Student: The target is a family 2 glycosyl transferase from Acetivibrio thermocellus: MYDKPLVSVIIPTFNREKLLPKTIDSVINQTYENWELLIVDDKSTDDTKKVVMDYAKKDNRIKYLLNNGNKGPGAARNFGINNCNGKYIAFLDSDDQWLKNH

The starting antibody Fv, numbered sequentially along each chain, is: VH: QVQLLESGGKLVKPGGSLRLSCAASGFTFGNHFMIWIRQAPGKGLEWISYITSKGGRIIYADSLMGRFTISRDNAKNSLYLQMNSLRTEDTAVYYCAREEFVAISPDGLFLVIAHWGQGTLVTVSS VL: DIVMTQSPLSLPVTPGEPASISCRSSQSLLHELIGNLLEWYLQKPGQSPQLLIYLASNRFSGVPDRFSGSGSGTDFTLKISRVEAEDAGVYYCMQSYQYPETFGGGTKVEIK

A model of the two together, with the target as the first chain:
């Protein structure tokens, strides 16, 4: 079970309740299975947390993190880095898709 | 400025136990993965174990056969290796090391073993 | 465990001449997402190891341009274009493809 490196996918997000599902689904649909997905919420005021928690209930590789520190995508990335477990980190924007794009 | 100082290495009889410590300074210890690596006298390097920044993941080399336990205390900036049921083949210099992320693309970081302590010698002999 | 095999075991070199060290893994180290998960370290006499190359070909910060890494899959090479006295020591390759991470047996570079 620990044969392949763990990949940490970090998605900093702010008010992305409508966009996140496509982005999260693109990670779930990867052929590489040994990943964790850290959704770092930069103090959203919409239903972003609820959307992420609904995914986390179905897939234990998906984790919600609230960024309690400085606001901004750089600070949210750093918070994810400091709380990840992966050998490799891939950053993904909350409105983007992983690995099938050019 | 980054410093890693191992301690606790000494002569121990087979079957004994020993706890190694690694004191860290010059960086935010709780943000880094830490590793133990050993080197038997006149031999090469052997990876032993690592622990993630917050302890969320711990991996051991199978060769340890469950005899060693890695742990960390981020409040004390310290890494530990508890060694039990010691054998003569455990004789080695034990290094603690800090992993760090290097950028390999605009959107990718990779974890490398970049800083090593000076090592502490454990001798297991009758 | 992935077995890492280095050659030669010992390499005497005249200063200013090139050096080449081979590393072979028992299985492919090419990761579909990351690349070739192979690192090179140098342990100078009386010192702790230091990182030279990561992901087969990337020089770590502060490593001189005379060091280069190449290779893919199971066969990897570290080259020193012009050996200097300070390059003496034991060179290790390490696979980071799976746990436990494993080292080669080492190549001792000696200055003639």
């Amino acid at each position: 079970m620990y044969d392949k490196p763990l990949v940490s996918v970090i998605i900093p997000t702010f008010n992305r309740e409508k966009l996140l599902p496509k982005t999260i689904d693109s990670v779930i649909n990867q052929t590489y299975e040994n990943w964790e997905l850290l959704i770092v919420d930069d103090k959203s005021t919409d239903d972003t947390k609820k959307v992420v928690m609904d995914y986390a209930k179905k897939d234990n590789r998906i984790k919600y993190l609230l960024n309690n520190g400085n606001k901004g995508p750089g600070a949210a990335r750093n918070f994810g880095i400091n709380n990840c477990n992966g050998k490799y980190i891939a950053f993904l924007d909350s409105d983007d898709q992983w690995l099938k794009n050019h | 400025q980054v410093q890693l100082l191992e301690s606790g290495g000494k002569l121990v009889k087979p079957g004994g136990s020993l706890r190694l410590s690694c004191a860290a300074s010059g960086f935010t210890f709780g943000n880094h993965f830490m590793i133990w690596i050993r080197q038997a006298p006149g031999k090469g390097l052997e990876w032993i174990s690592y622990i993630t920044s917050k302890g969320g993941r711990i991996i051991y080399a199978d060769s340890l056969m469950g005899r060693f336990t890695i742990s960390r205390d981020n409040a004390k900036n310290s890494l530990y290796l508890q060694m039990n049921s010691l054998r003569t083949e455990d004789t080695a210099v034990y290094y603690c090391a800090r992993e760090e992320f290097v950028a390999i693309s605009p959107d990718g970081l990779f974890l490398v073993i970049a800083h090593w302590g000076q090592g502490t010698l454990v001798t297991v002999s009758s | 465990d992935i077995v890492m095999t280095q050659s030669p075991l010992s390499l005497p070199v005249t200063p200013g001449e090139p050096a080449s060290i081979s590393c072979r893994s028992s299985q492919s180290l090419l990761h579909e997402l990351i690349g070739n998960l192979l690192e090179w370290y140098l342990q100078k006499p009386g010192q702790s190891p230091q990182l030279l190359i990561y992901l087969a070909s990337n020089r770590f910060s502060g490593v001189p341009d005379r060091f280069s890494g190449s290779g893919s899959g199971t066969d990897f090479t570290l080259k020193i274009s012009r050996v200097e006295a300070e390059d003496a020591g034991v060179y290790y390759c390490m696979q980071s493809y799976q746990y436990p991470e494993t080292f080669g047996g080492g190549t001792k570079v000696e200055i003639k």

Tutor: Nothing here has been measured; the structures and all effects on binding are a model's predictions.

Student: What happens with VH F101L in CDR-H3 and VL Y97F in CDR-L3?

Tutor: Predicted affinity decreases sharply. In the parent, VH F101 lies against target I81, C84 and I89, while VL Y97 only grazes target D3, K4 and P5. Leucine may fill that hydrophobic patch less well, but the mutant cannot be placed reliably on the target, so neither change can be singled out. The parent stays.

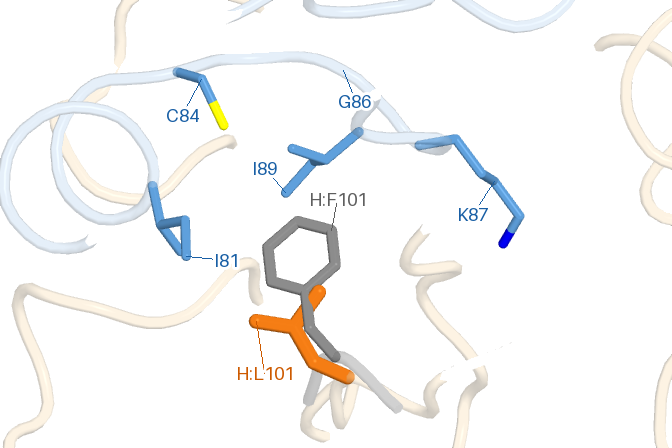
VH F101L near target I81, C84 and I89, with the old side chain gray, the new one orange and target residues blue. Dashes in these pictures mark polar contacts in a single prediction; only those that persist from model to model count as bonds in the text.

Student: And VL I34V, in CDR-L1?

Tutor: There is a large decrease in predicted affinity, so isoleucine stays. Both side chains touch target Y88, though VH F101 loses target C84 in the mutant. Valine is a carbon smaller and may fit more loosely, but the contacts hardly explain so large an effect.

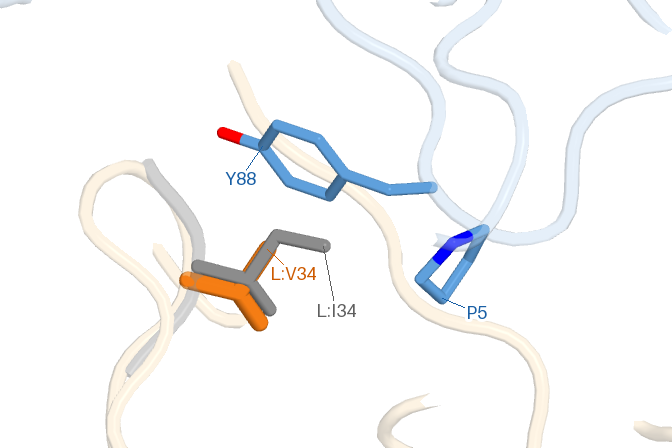
VL I34V with target P5 and Y88.

Student: What about VL I34V together with VH G108V in CDR-H3?

Tutor: Predicted affinity decreases, though less than with VL I34V alone. VH G108 skims target Y88, I89 and F91; valine skims only I89. VH I104 also loses target Y88, and VL H31 its hydrogen bond to target Y32. The shorter VL side chain may again be responsible, and neither change is kept.

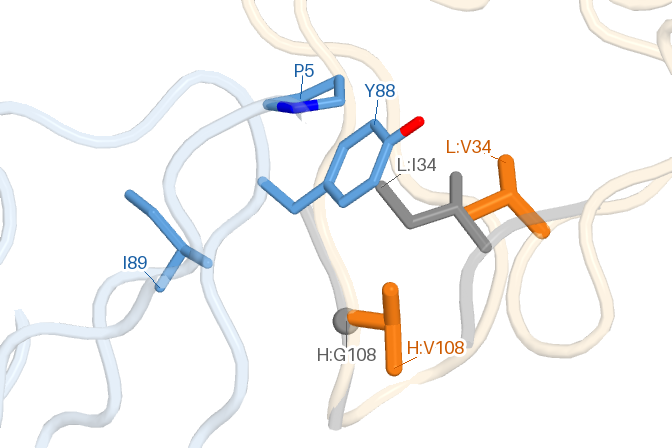
VH G108V and VL I34V with target P5, Y88 and I89.

Student: How does VH L111R in CDR-H3 fare with VL Y97N?

Tutor: Predicted affinity increases, and this mutant becomes the parent. VH L111 rests against target K87 and bonds to it backbone to backbone. Arginine keeps that and, being long and polar, also hydrogen-bonds to the backbone of target G86. VL N97 is as peripheral as the tyrosine, but nearby VL Y99 gains a backbone bond with target D3. Either change could contribute, despite some lost hydrophobic contact at VH F101 and L109.

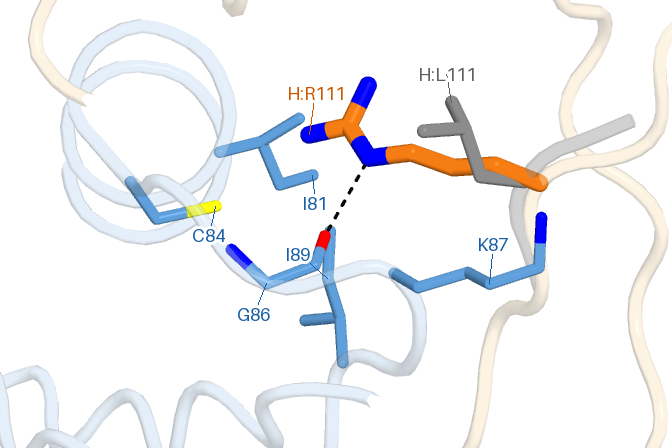
VH L111R with target I81, C84, G86, K87 and I89.

Student: Staying in CDR-H3, what do VH L109V and F110E do?

Tutor: They decrease predicted affinity and are dropped. Valine preserves the backbone bond with target I89 but trades contact with target F91 for I89. VH E110 still lies along target K87 and adds a salt bridge, while VL E101 loses its own bridge to that lysine. The new charge may simply displace an existing partner.

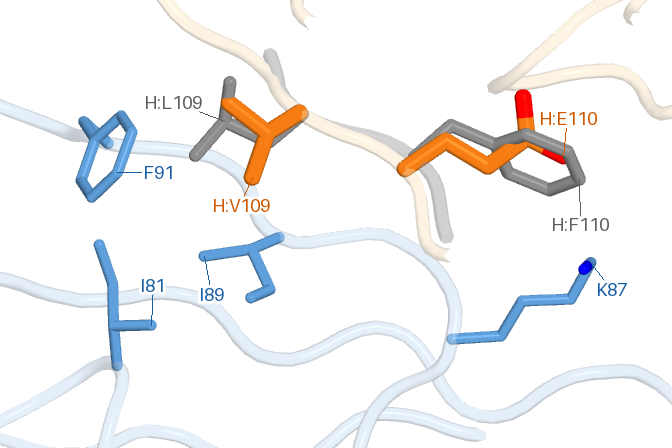
VH L109V and F110E with target I81, K87, I89 and F91.

Student: What of VH S105G in CDR-H3 with VL L33I in CDR-L1?

Tutor: Predicted affinity increases, and both enter the parent. VL L33 touches target Y32 and W98; isoleucine, branching closer to the backbone, also reaches target Y88. VH L109 regains target I81 too. Neither serine nor glycine at VH 105 has a lasting contact. A better fit among the aromatic rings is plausible, but glycine could also help by freeing the loop.

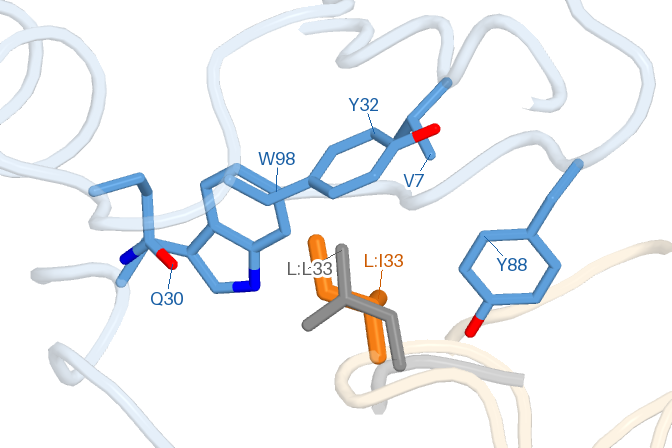
VL L33I with target Y32, Y88 and W98.

Student: Suppose VL N97Y restores the original tyrosine?

Tutor: Predicted affinity decreases, so asparagine stays. Either residue only brushes target D3, K4 and P5, but with tyrosine, VL Y99 no longer nestles against target D3. Asparagine probably helps indirectly, by letting CDR-L3 settle against the target's N-terminal segment.

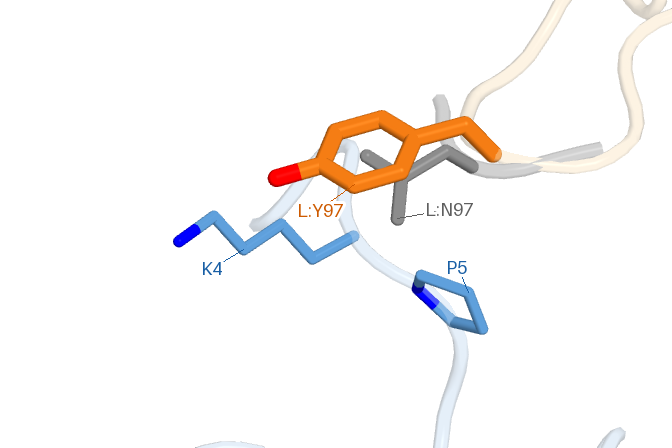
VL N97Y with target K4 and P5.

Student: And VL H31D, in CDR-L1?

Tutor: This mutant decreases predicted affinity and is set aside. Histidine lies against target P5 and Y32 and hydrogen-bonds to Y32; aspartate retains only the bond. VL E32 gains a salt bridge to target K4, but VL Y99 loses its hold on target D3. The ring seems to supply a close fit that a small carboxylate cannot.

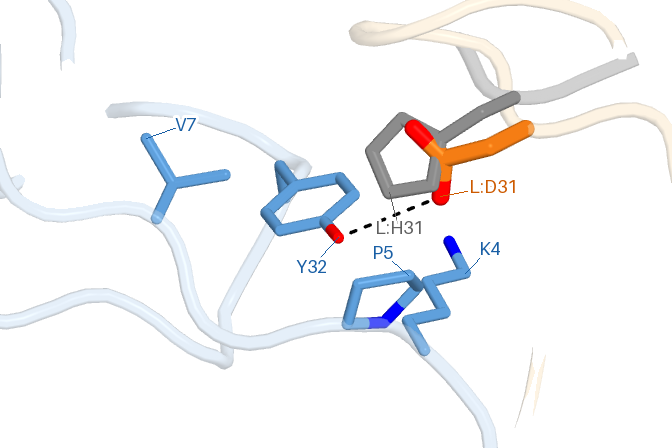
VL H31D with target K4, P5 and Y32.

Student: What if VL H31D is paired with VH R111L?

Tutor: Predicted affinity decreases steeply, and the parent stands. Aspartate now scarcely reaches target P5 and Y32. Leucine retains the contacts with target K87, but its hydrocarbon side chain cannot hydrogen-bond to target G86. Since this fares worse than VL H31D alone, the arginine appears to matter in its own right.

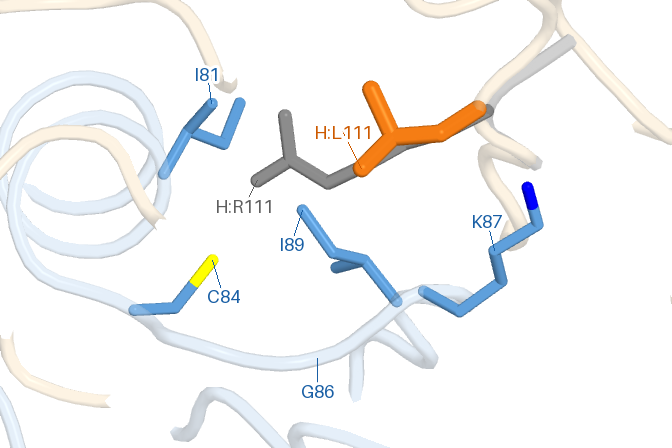
VH R111L with target G86, K87 and I89.

Student: How about VH G108E, in CDR-H3?

Tutor: It increases predicted affinity and joins the parent. Where glycine made only glancing contact, glutamate lies along target Y88 and hydrogen-bonds to it. VH L109 also regains target I89, and VH R57 bonds to the backbone of target K4. Glutamate's reach and polar tip seem suited to the tyrosine, which the valine tried earlier does not engage.

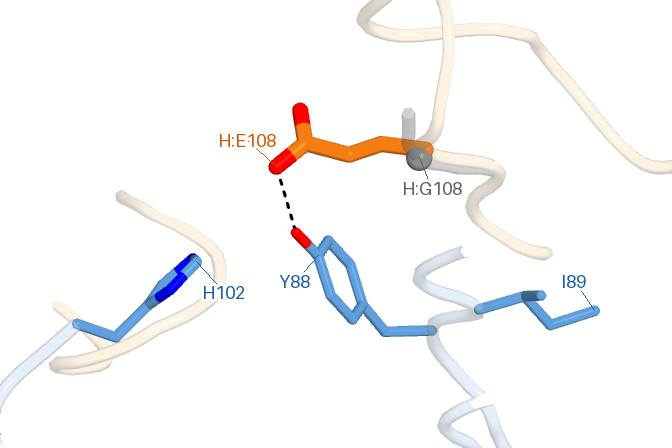
VH G108E with target Y88, I89 and H102.

Student: What does VH T52Y do in CDR-H2?

Tutor: Predicted affinity is essentially unchanged, and threonine stays. It touches and hydrogen-bonds to target N85, whereas the bulkier tyrosine only touches it. VH R111 gains a bond to the backbone of target C84, which may offset the loss.

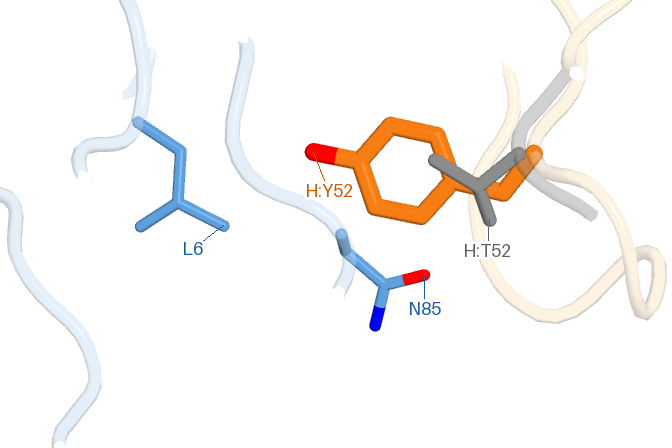
VH T52Y with target L6 and N85.

Student: And VH N31H in CDR-H1 with VL Y99L in CDR-L3?

Tutor: Predicted affinity holds about level, so neither is adopted. Histidine sits against target N82, which asparagine only grazes in the parent. Leucine gives up tyrosine's contact with target K4 but still touches target D3 and keeps the backbone bond to it. The gain and loss may cancel, or both may be minor.

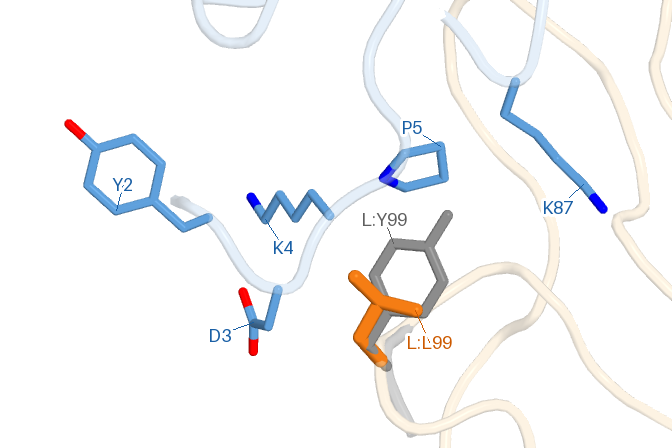
VL Y99L with target D3, K4 and P5.

Student: Back in CDR-L1, what comes of VL H31E?

Tutor: A decrease in predicted affinity, so histidine remains. Glutamate forms a salt bridge with target K4 but abandons target P5 and Y32, and VH T52 comes away from target N85. As with aspartate, a negative charge seems a poor substitute for the ring.

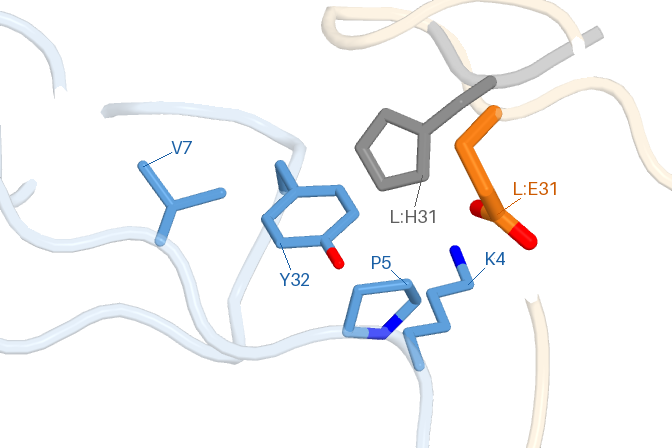
VL H31E with target K4, P5 and Y32.

Student: What about VH R57T in CDR-H2 with VL Y99T?

Tutor: Predicted affinity barely moves, and the parent is retained. VH R57 touches target L6 and bonds to the backbone of target Y2 and K4; the shorter threonine has no stable contact. VL T99 loses tyrosine's side-chain contacts yet keeps the backbone bond with target D3. That bond, which leucine also preserves, may be what counts there.

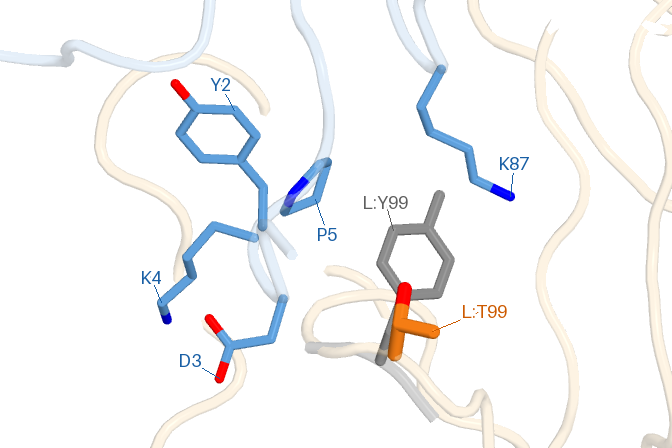
VL Y99T with target D3, K4 and P5.

Student: And VH R111T in CDR-H3 with VL H31P in CDR-L1?

Tutor: Together they decrease predicted affinity and are discarded. Threonine adds hydrogen bonding to target K87 but loses arginine's bond to target G86. Proline loses histidine's hold on target P5 and Y32, and neighboring VL E32 loses its hydrogen bonds to target T31 and Y32. Either change could be responsible.

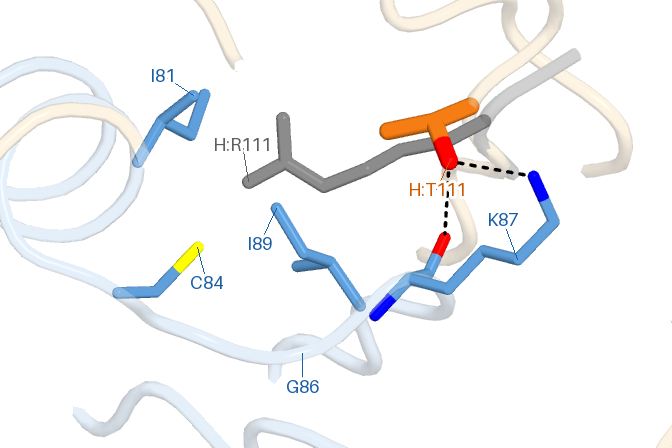
VH R111T with target G86, K87 and I89.

Student: Which design comes out best overall?

Tutor: The one carrying VH S105G, G108E and L111R with VL L33I and Y97N. Its predicted affinity is far above the starting design's, and its interface is modelled with confidence.

Its sequence is: VH: QVQLLESGGKLVKPGGSLRLSCAASGFTFGNHFMIWIRQAPGKGLEWISYITSKGGRIIYADSLMGRFTISRDNAKNSLYLQMNSLRTEDTAVYYCAREEFVAIGPDELFRVIAHWGQGTLVTVSS VL: DIVMTQSPLSLPVTPGEPASISCRSSQSLLHEIIGNLLEWYLQKPGQSPQLLIYLASNRFSGVPDRFSGSGSGTDFTLKISRVEAEDAGVYYCMQSNQYPETFGGGTKVEIK

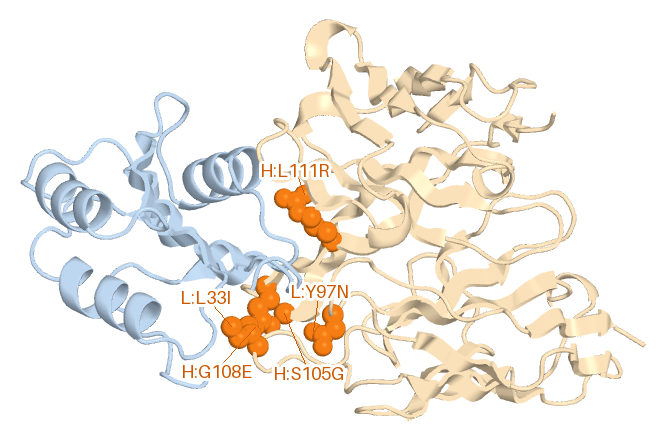
The whole final complex, with the target pale blue, the binder pale orange and side chains that differ from the start as orange spheres.

Student: So what does this target want from a binder?

Tutor: The predictions favor a CDR-H3 that pairs backbone to backbone with target K87, I89 and F91, with large hydrophobic residues, VH F101 and L109, covering target I81, I89 and F91. Around that core they favor arginine at VH 111 reaching target G86 and glutamate at VH 108 engaging target Y88. VH D107 and VL E101 supply salt bridges to target R77 and K87, though neither was varied.

In CDR-L1, they favor histidine at VL 31 against target P5 and Y32, and isoleucines at VL 33 and 34 against the aromatic patch of target Y32, Y88 and W98, although VL I33 is never separated from VH G105. Asparagine is preferred to tyrosine at VL 97, while VH 31, 52 and 57 and VL 99 look more tolerant.

They argue against shortening VL I34 or putting an acid at VL 31. Smaller side chains at VH 101 and 109 and an extra acid beside target K87 also look risky, though these appear only in paired changes.